# Nanobody design against an XRE family transcriptional regulator

A phenylalanine on one of the target's helices lies at the centre of this site, surrounded by side chains from the starting nanobody's framework and all three CDR loops. The target is a DNA-binding XRE family transcriptional regulator from Bacillota, possibly a single domain of it.

Target sequence: MKFAQILKRLRQEHNWSQEQLAEKIGVKRLAVGKYESGQSKPSAETLQKISEIFGVSIDYLLSDEPDKFAKTEISDKTLLEYMSEIEQMSEEEQQFVKYFLDAVVLRHKMKR

Starting nanobody: QVQLVESGGGLVQAGGSLRLSCAASGRGSLILAYGWFRQAQGKEREFVATIVVSNGVTYYTNSVKGRFTISRDDATNTVYLQMNSLKPEDTAIYYCAALAITLDPRTGRRSLGIYWGQGTQVTVSS

Predicted complex (target, then binder):
Amino acid sequence: MKFAQILKRLRQEHNWSQEQLAEKIGVKRLAVGKYESGQSKPSAETLQKISEIFGVSIDYLLSDEPDKFAKTEISDKTLLEYMSEIEQMSEEEQQFVKYFLDAVVLRHKMKR
Amino acid sequence: QVQLVESGGGLVQAGGSLRLSCAASGRGSLILAYGWFRQAQGKEREFVATIVVSNGVTYYTNSVKGRFTISRDDATNTVYLQMNSLKPEDTAIYYCAALAITLDPRTGRRSLGIYWGQGTQVTVSS
Repeated sequence: MKFAQILKRLRQEHNWSQEQLAEKIGVKRLAVGKYESGQSKPSAETLQKISEIFGVSIDYLLSDEPDKFAKTEISDKTLLEYMSEIEQMSEEEQQFVKYFLDAVVLRHKMKR
Repeated sequence: QVQLVESGGGLVQAGGSLRLSCAASGRGSLILAYGWFRQAQGKEREFVATIVVSNGVTYYTNSVKGRFTISRDDATNTVYLQMNSLKPEDTAIYYCAALAITLDPRTGRRSLGIYWGQGTQVTVSS
């Protein structure tokens, strides 16, 4: 899947017009039209803004297989990433997470 | 990108009351729990109270049980700390905190994090 198709899909998923996207990334509507038709490629600066606006990495935007990349990356790493993030927190921050887990895990068991 | 803004701190006499507020904002974030922490001068920041968003369960550190109450207003996305029977040892900077899932803009991944406000000073005079 080419960048043009990835950009169009992201815009449509957010229900944005080409003009709305153009305003958000600081270009003319015509430039967005050219990006989505493959007639033009954004500058590195514009690509960074697209990444920030949609909350996706530049690697995802430039991926040849974005559906495979997104699914595999998110699915495989999410649980391990959360565990790693918790381990790096301070003891008091970890206690905050434990209070949350106690509340939701205990309530789940008690719903029986 | 959770933003937290505390207010309501100040100077109060021992035995008095204060109500702290924390207004939360942040698009694309799922806030799971709010907390209040405090840091007295020369000490490490310590946990005070928490409220879990989905079910309203609360927890308090022992030194404030029965005196402090955490609550949340769903309509305004604001969390409160009602502090009664204040003591000089409650003097500290009080921080609002949120446990949240946010989207990391550099990687495109969801991540779990704790987000902090700037803090509000509470001073309890004897």

That phenylalanine is target F96. Numbering runs sequentially along each chain, and all mutations are in the binder. Every structure and outcome here is a computed prediction, not a measurement.

Step 1. The mutation is Y to V at position 34 in CDR1, where the tyrosine only grazes target F96. The variant is predicted to bind about as well as the starting design, which stays in place. Valine grazes F96 too, suggesting that the ring adds little here.

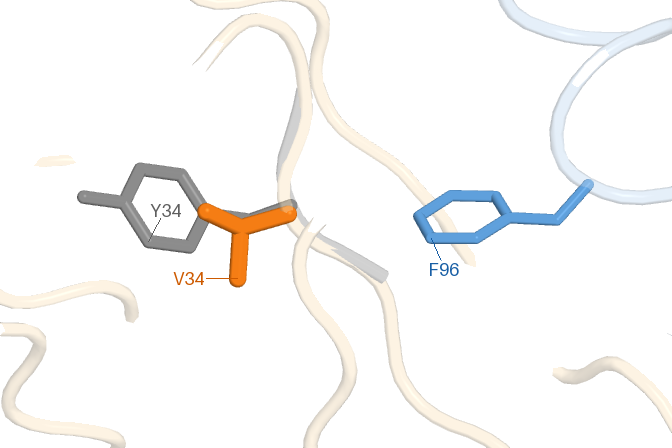
Y to V at position 34 beside target F96, with the old side chain gray, the new one orange and the target blue. Here and below, any dashes link polar atoms that lie close in one sampled model; only those that persist from model to model count as bonds in the text.

Step 2. Three mutations come together: N to F at position 55, Y to R at 59 and D to K at 104. N55 rests on target R107 and Y59 on target Y99, while D104 has no steady partner. Predicted affinity rises, and all three are carried forward. F55 covers target V104 and R107, R59 keeps Y99 and adds a salt bridge to target D102, and K104 brushes target E85. Binder I101 and S111 gain contacts with target Y82 and E85 respectively, while binder T50 leaves Y99 and V52 leaves target A103. Nonpolar burial and complementary charge may both help.

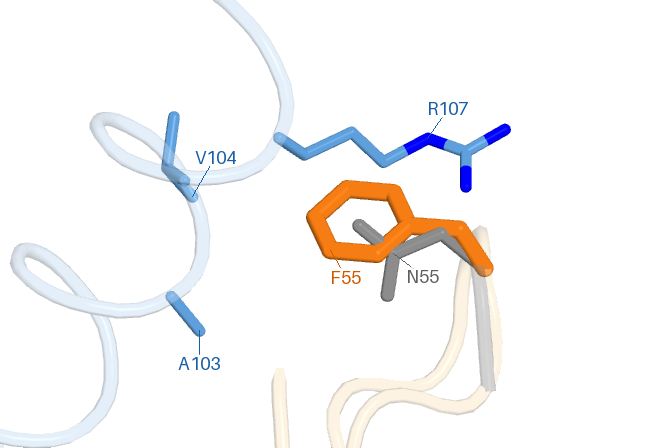
N to F at position 55, with target A103, V104 and R107.

Step 3. The mutations are Y to I at position 34, F to Y at 55 and S to N at 111. Y34 grazes target F96, F55 covers target V104 and R107, and S111 hydrogen-bonds to target E85. The prediction classes this mutant as affinity-reducing. I34 still grazes F96, but Y55 and N111 keep only faint contact with V104 and E85. Lost packing, the lost hydrogen bond or both could be responsible.

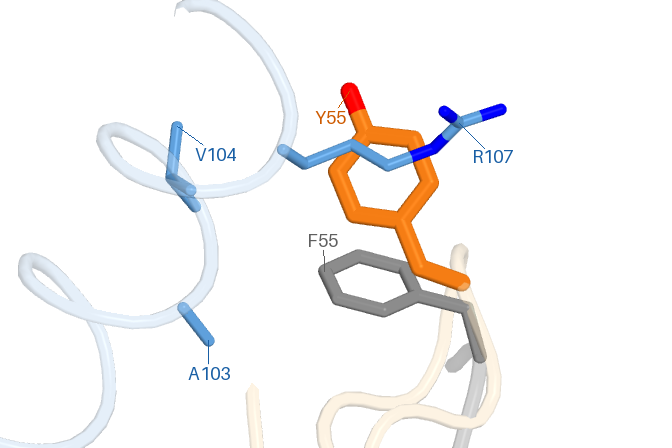
F to Y at position 55, with target A103, V104 and R107.

Step 4. L to I at position 112 alters a CDR3 residue that lies against target Y82 and I86 and hydrogen-bonds through its backbone to target E85. The variant is computed to enhance affinity and becomes the best design so far. Isoleucine makes the same contacts, so they do not explain the gain.

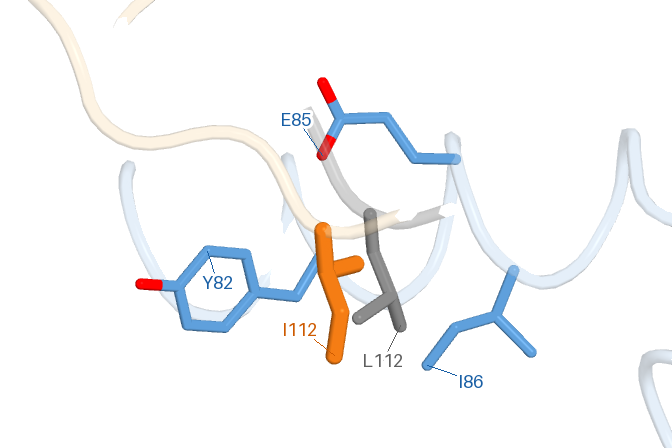
L to I at position 112, with target Y82, E85 and I86.

Step 5. S to F at position 111 replaces the serine bonded to target E85. The variant is a weaker predicted binder than the best design so far. The ring leans on E85, the binder shifts, and a salt bridge from binder K104 to E85 is lost. This carboxylate probably prefers a small hydrogen-bond donor to a bulky nonpolar neighbour.

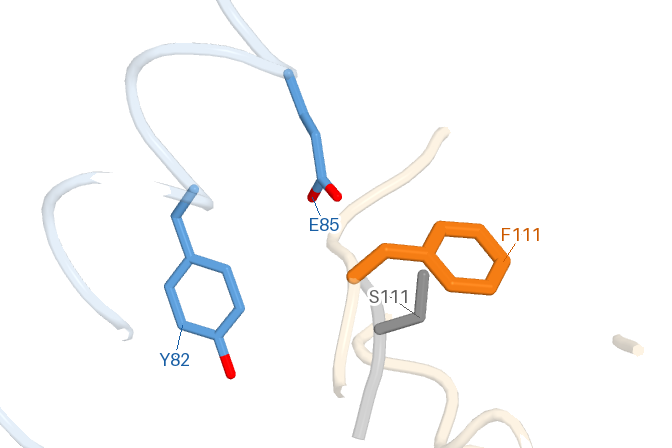
S to F at position 111, with target Y82 and E85.

Step 6. I to V at position 114 shortens a side chain nestled against target M89, E93 and F96. Predicted affinity stays about level, and isoleucine is retained. Valine reaches the same residues, so the extra carbon seems dispensable.

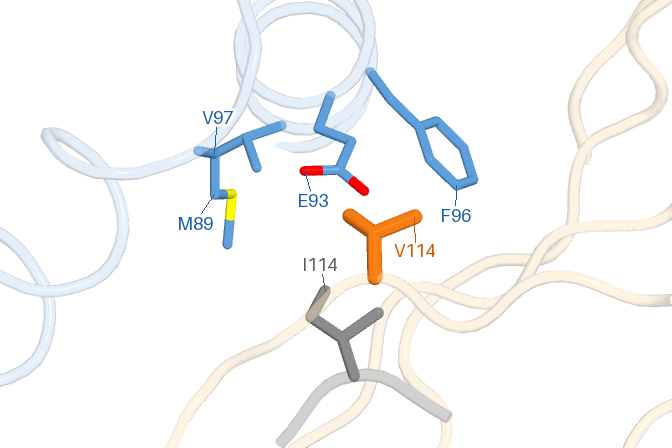
I to V at position 114, with target M89, E93, F96 and V97.

Step 7. R to L at position 109 comes with G to D at 113. R109 forms a salt bridge with target E81, and G113 skims target M89. The computed effect is reduced affinity. L109 meets target I53 instead, D113 still skims M89, and the binder shifts, losing its S111 bond to target E85. Removing positive charge and adding negative charge may both be unwelcome near these glutamates.

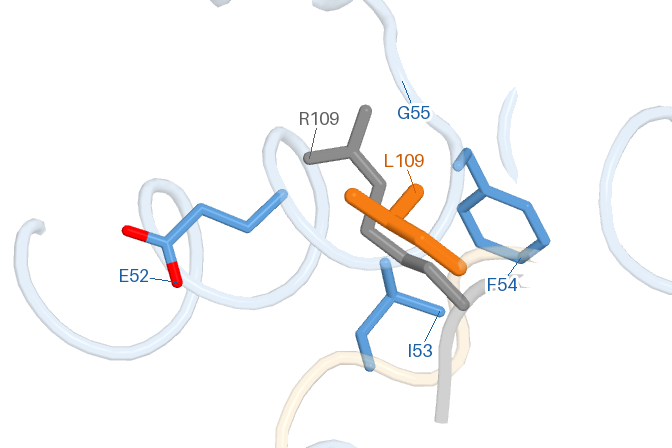
R to L at position 109, with target E52, I53, F54 and G55.

Step 8. Y to V at position 34 is paired with G to A at 35; both old residues only brush target F96. The variant is predicted to enhance affinity, and both mutations are kept. V34 remains marginal, while A35 now sits against F96. Since valine alone is neutral in step 1, the added methyl probably supplies the gain by filling a small gap.

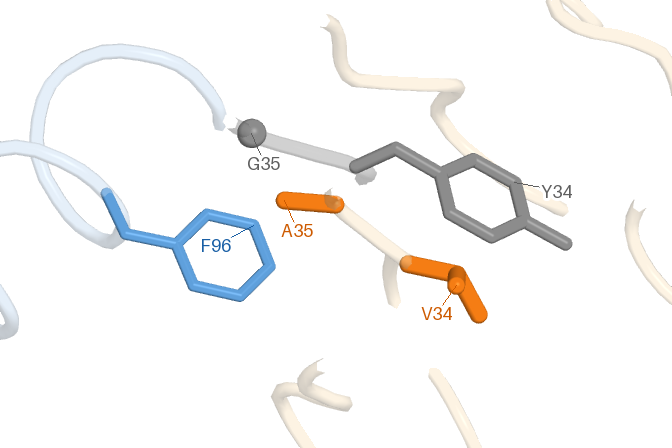
G to A at position 35 and Y to V at 34, with target F96.

Step 9. The mutations are R to L at position 106 and G to A at 113, which lightly touch target N15 and M89 respectively. The variant is modelled as an equally effective binder and is not adopted. L106 has no steady partner and A113 still skims M89, suggesting that both are peripheral.

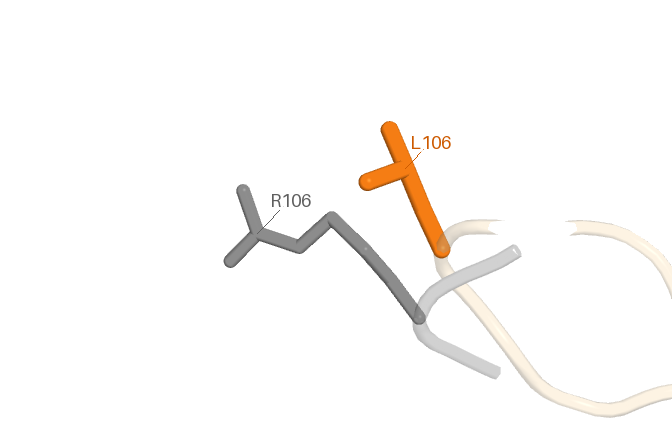
R to L at position 106, with no target residue near enough to draw.

Step 10. A to V at position 97 accompanies S to N at 111. A97 rests on target F96, and S111 bonds to target E85. Predicted affinity sinks far below the best design so far. Both new residues touch the same partners, but the hydrogen bond disappears and binder R45 stops packing against target E92. Crowding at F96 may compound the missing bond.

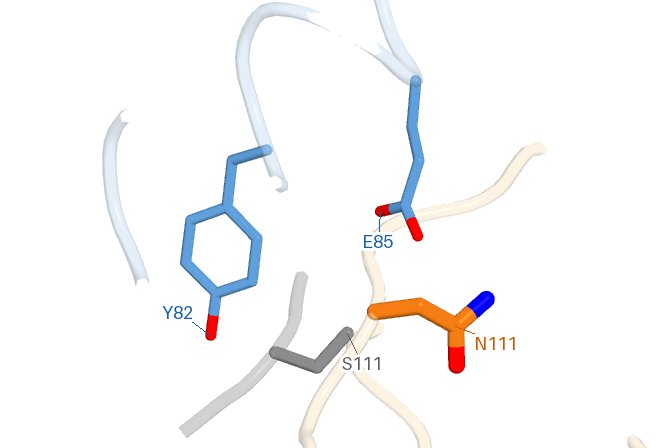
S to N at position 111, with target Y82 and E85.

Step 11. F to W at position 55 and I to F at 101 enlarge two residues, the first lying on target V104 and R107, the second on target Y82. The mutant is classed as lowering predicted affinity. Those contacts persist and binder R109 gains one with target I53, so the cause is unclear; the larger rings may fit less comfortably.

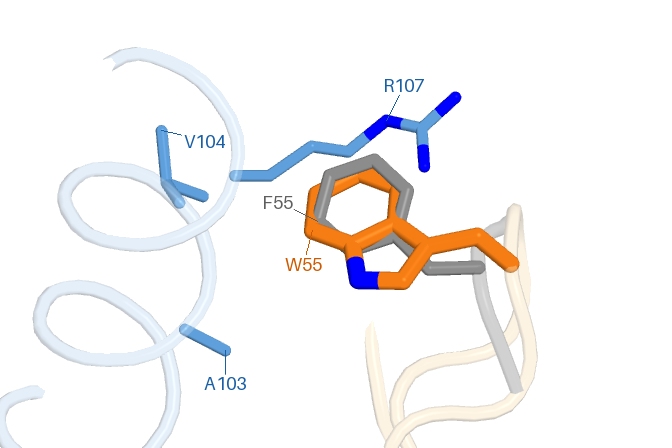
F to W at position 55, with target A103, V104 and R107.

Step 12. R to L at position 59 comes with T to D at 107. R59 engages target Y99 and D102, while binder T107 grazes target H14. The variant is predicted to lower affinity. L59 keeps Y99 without the D102 salt bridge, D107 has no steady partner, and binder V57 gains contact with target A103. The lost charge pair is a plausible cause, though it is not tested alone.

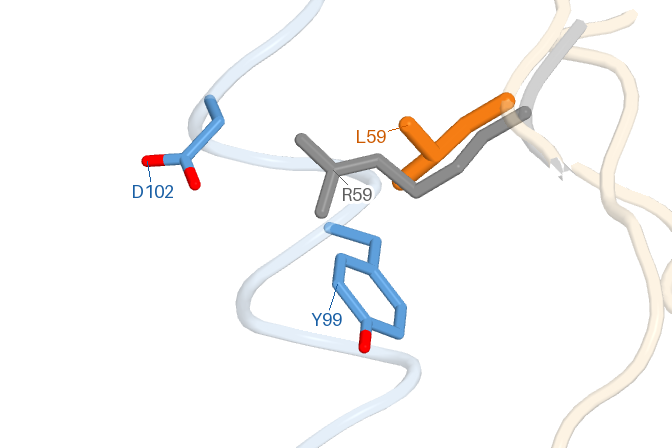
R to L at position 59, with target Y99 and D102.

Step 13. I to V at position 114, against target M89, E93 and F96, is now tried with binder V34 and A35 present. The variant is expected to bind about as well as the best design so far and is set aside. Valine again preserves the contacts.

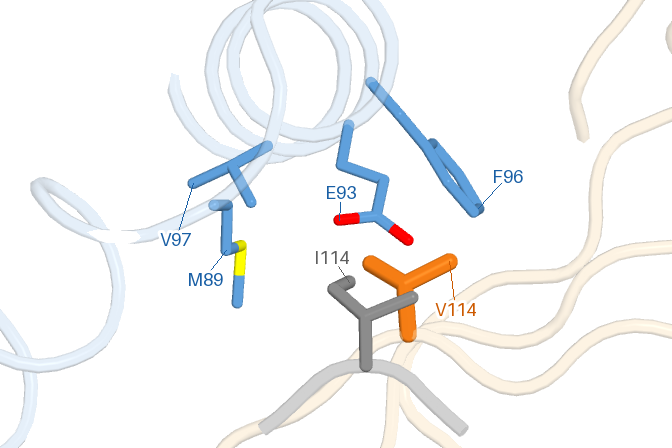
I to V at position 114, with target M89, E93, F96 and V97.

Step 14. R to P at position 110 joins I to V at 114. R110 lies on target Y82, and I114 on target M89, E93 and F96. Predicted affinity rises, and both are carried forward with their partners unchanged. Step 13 shows valine alone to be neutral, which points to proline, perhaps because it stiffens CDR3 in a suitable shape.

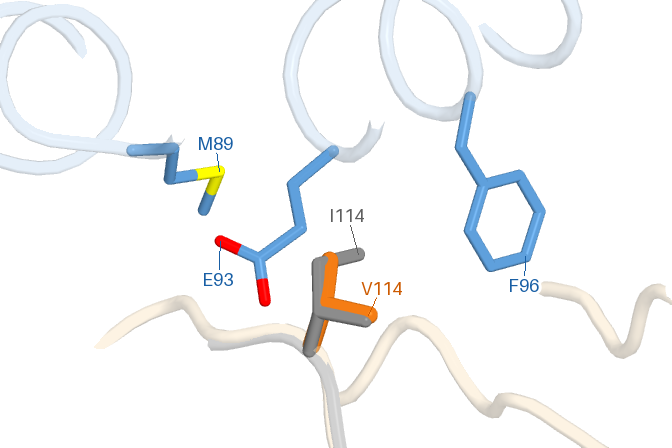
I to V at position 114, with target M89, E93 and F96.

Step 15. The mutations are A to V at position 35, against target F96, and F to L at 55, against target V104 and R107. The prediction classes the mutant as strongly affinity-reducing. Both keep their partners and L55 adds a backbone hydrogen bond to R107, but the binder shifts, parting its F37 from F96 and breaking its R59 salt bridge to target D102. Valine may overfill the space that suits alanine, although leucine could also contribute.

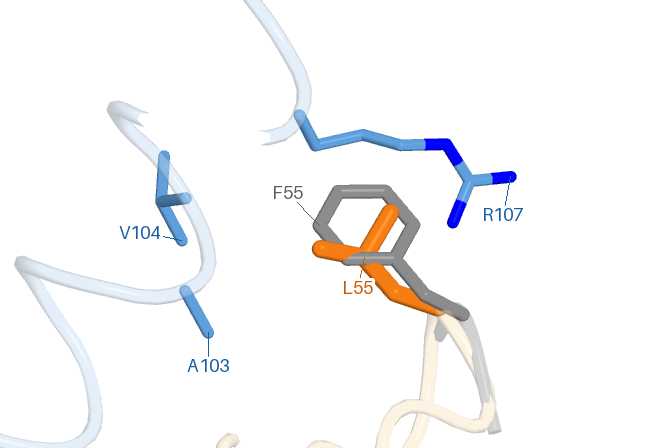
F to L at position 55, with target A103, V104 and R107.

Step 16. R to N at position 109 is combined with I to P at 112. R109 pairs with target E81, bonds to the backbone of target G55 and lies against target K77 despite their like charges. I112 engages target Y82, I86 and E85. The variant is computed to lower affinity sharply. N109 has no steady contact, and P112 touches Y82 and E85 but loses I86 and the backbone hydrogen bond, consistent with proline's lack of an amide hydrogen. Losses at both positions probably matter.

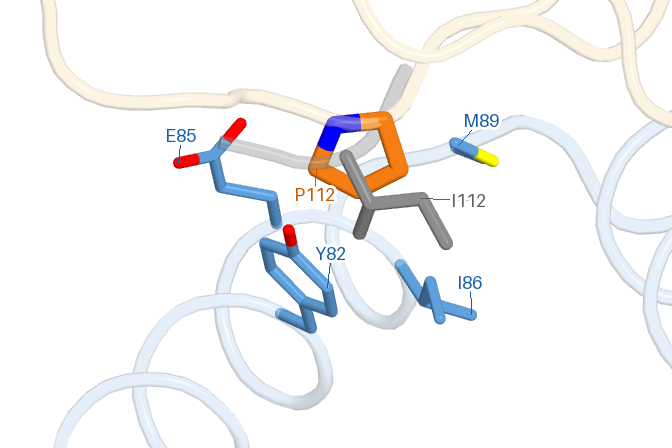
I to P at position 112, with target Y82, E85, I86 and M89.

Step 17. I to E at position 101 and S to F at 111 replace residues that meet target Y82 and E85 respectively. The variant is a far weaker predicted binder. E101 adds a hydrogen bond to Y82, but F111 merely leans on E85, the binder shifts, and its I112 leaves target I86. The drop is larger than in step 5, hinting that a charge at 101 carries its own cost.

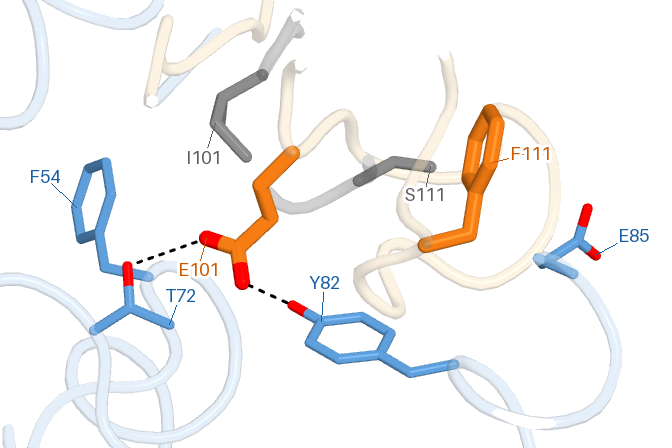
I to E at position 101 and S to F at 111, with target F54, T72, Y82 and E85.

Step 18. The mutations are L to N at position 32, V to Y at 57 and P to S at 110, which rest on target F100, A103 and Y82 respectively. Predicted affinity falls below the best design so far. These partners remain, but binder K104 loses its salt bridge to target E85. Polarity beside F100, bulk beside A103 or a looser CDR3 could each contribute.

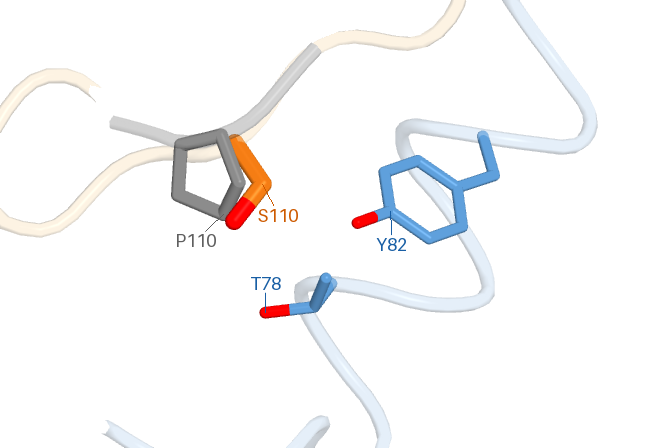
P to S at position 110, with target T78 and Y82.

The best design overall comes from step 14 and carries V34, A35, F55, R59, K104, P110, I112 and V114. It is predicted to bind far better than the start, with moderate confidence in the modelled interface.

Final nanobody: QVQLVESGGGLVQAGGSLRLSCAASGRGSLILAVAWFRQAQGKEREFVATIVVSFGVTRYTNSVKGRFTISRDDATNTVYLQMNSLKPEDTAIYYCAALAITLKPRTGRPSIGVYWGQGTQVTVSS

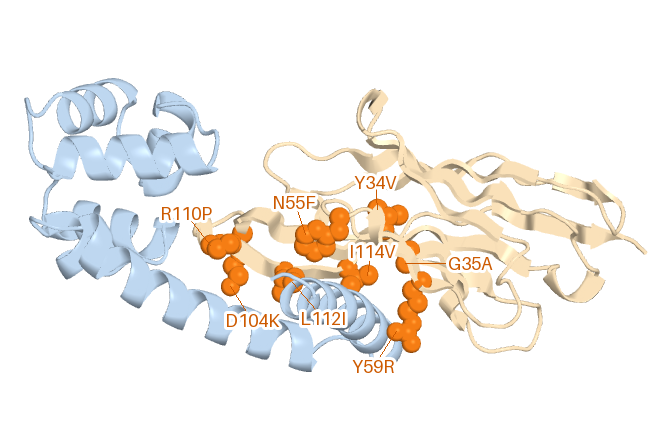
The final complex, with the target pale blue, the binder pale orange and side chains that differ from the start as orange spheres.

The predictions favor a close-fitting nonpolar surface over target F96 and F100, supplied by binder L32, A33, A35, F37, V52, A97, L99 and either valine or isoleucine at 114. Alanine suits positions 35 and 97. Around target Y82 and I86, the favored design has isoleucine at 101 and 112 and proline at 110, while phenylalanine at 55 covers target V104 and R107.

Around this core, the predictions favor positive partners for the target's acids: binder R45 for E92, R59 for D102, K104 for E85 and R109 for E81. Target E85 also takes hydrogen bonds from binder S111 and the backbone at 112. Changes to avoid, mostly judged in combination, are valine at 35 or 97, larger residues at 55 or 111, a ring or an acid at 101, proline at 112, and loss of arginine at 59 or 109.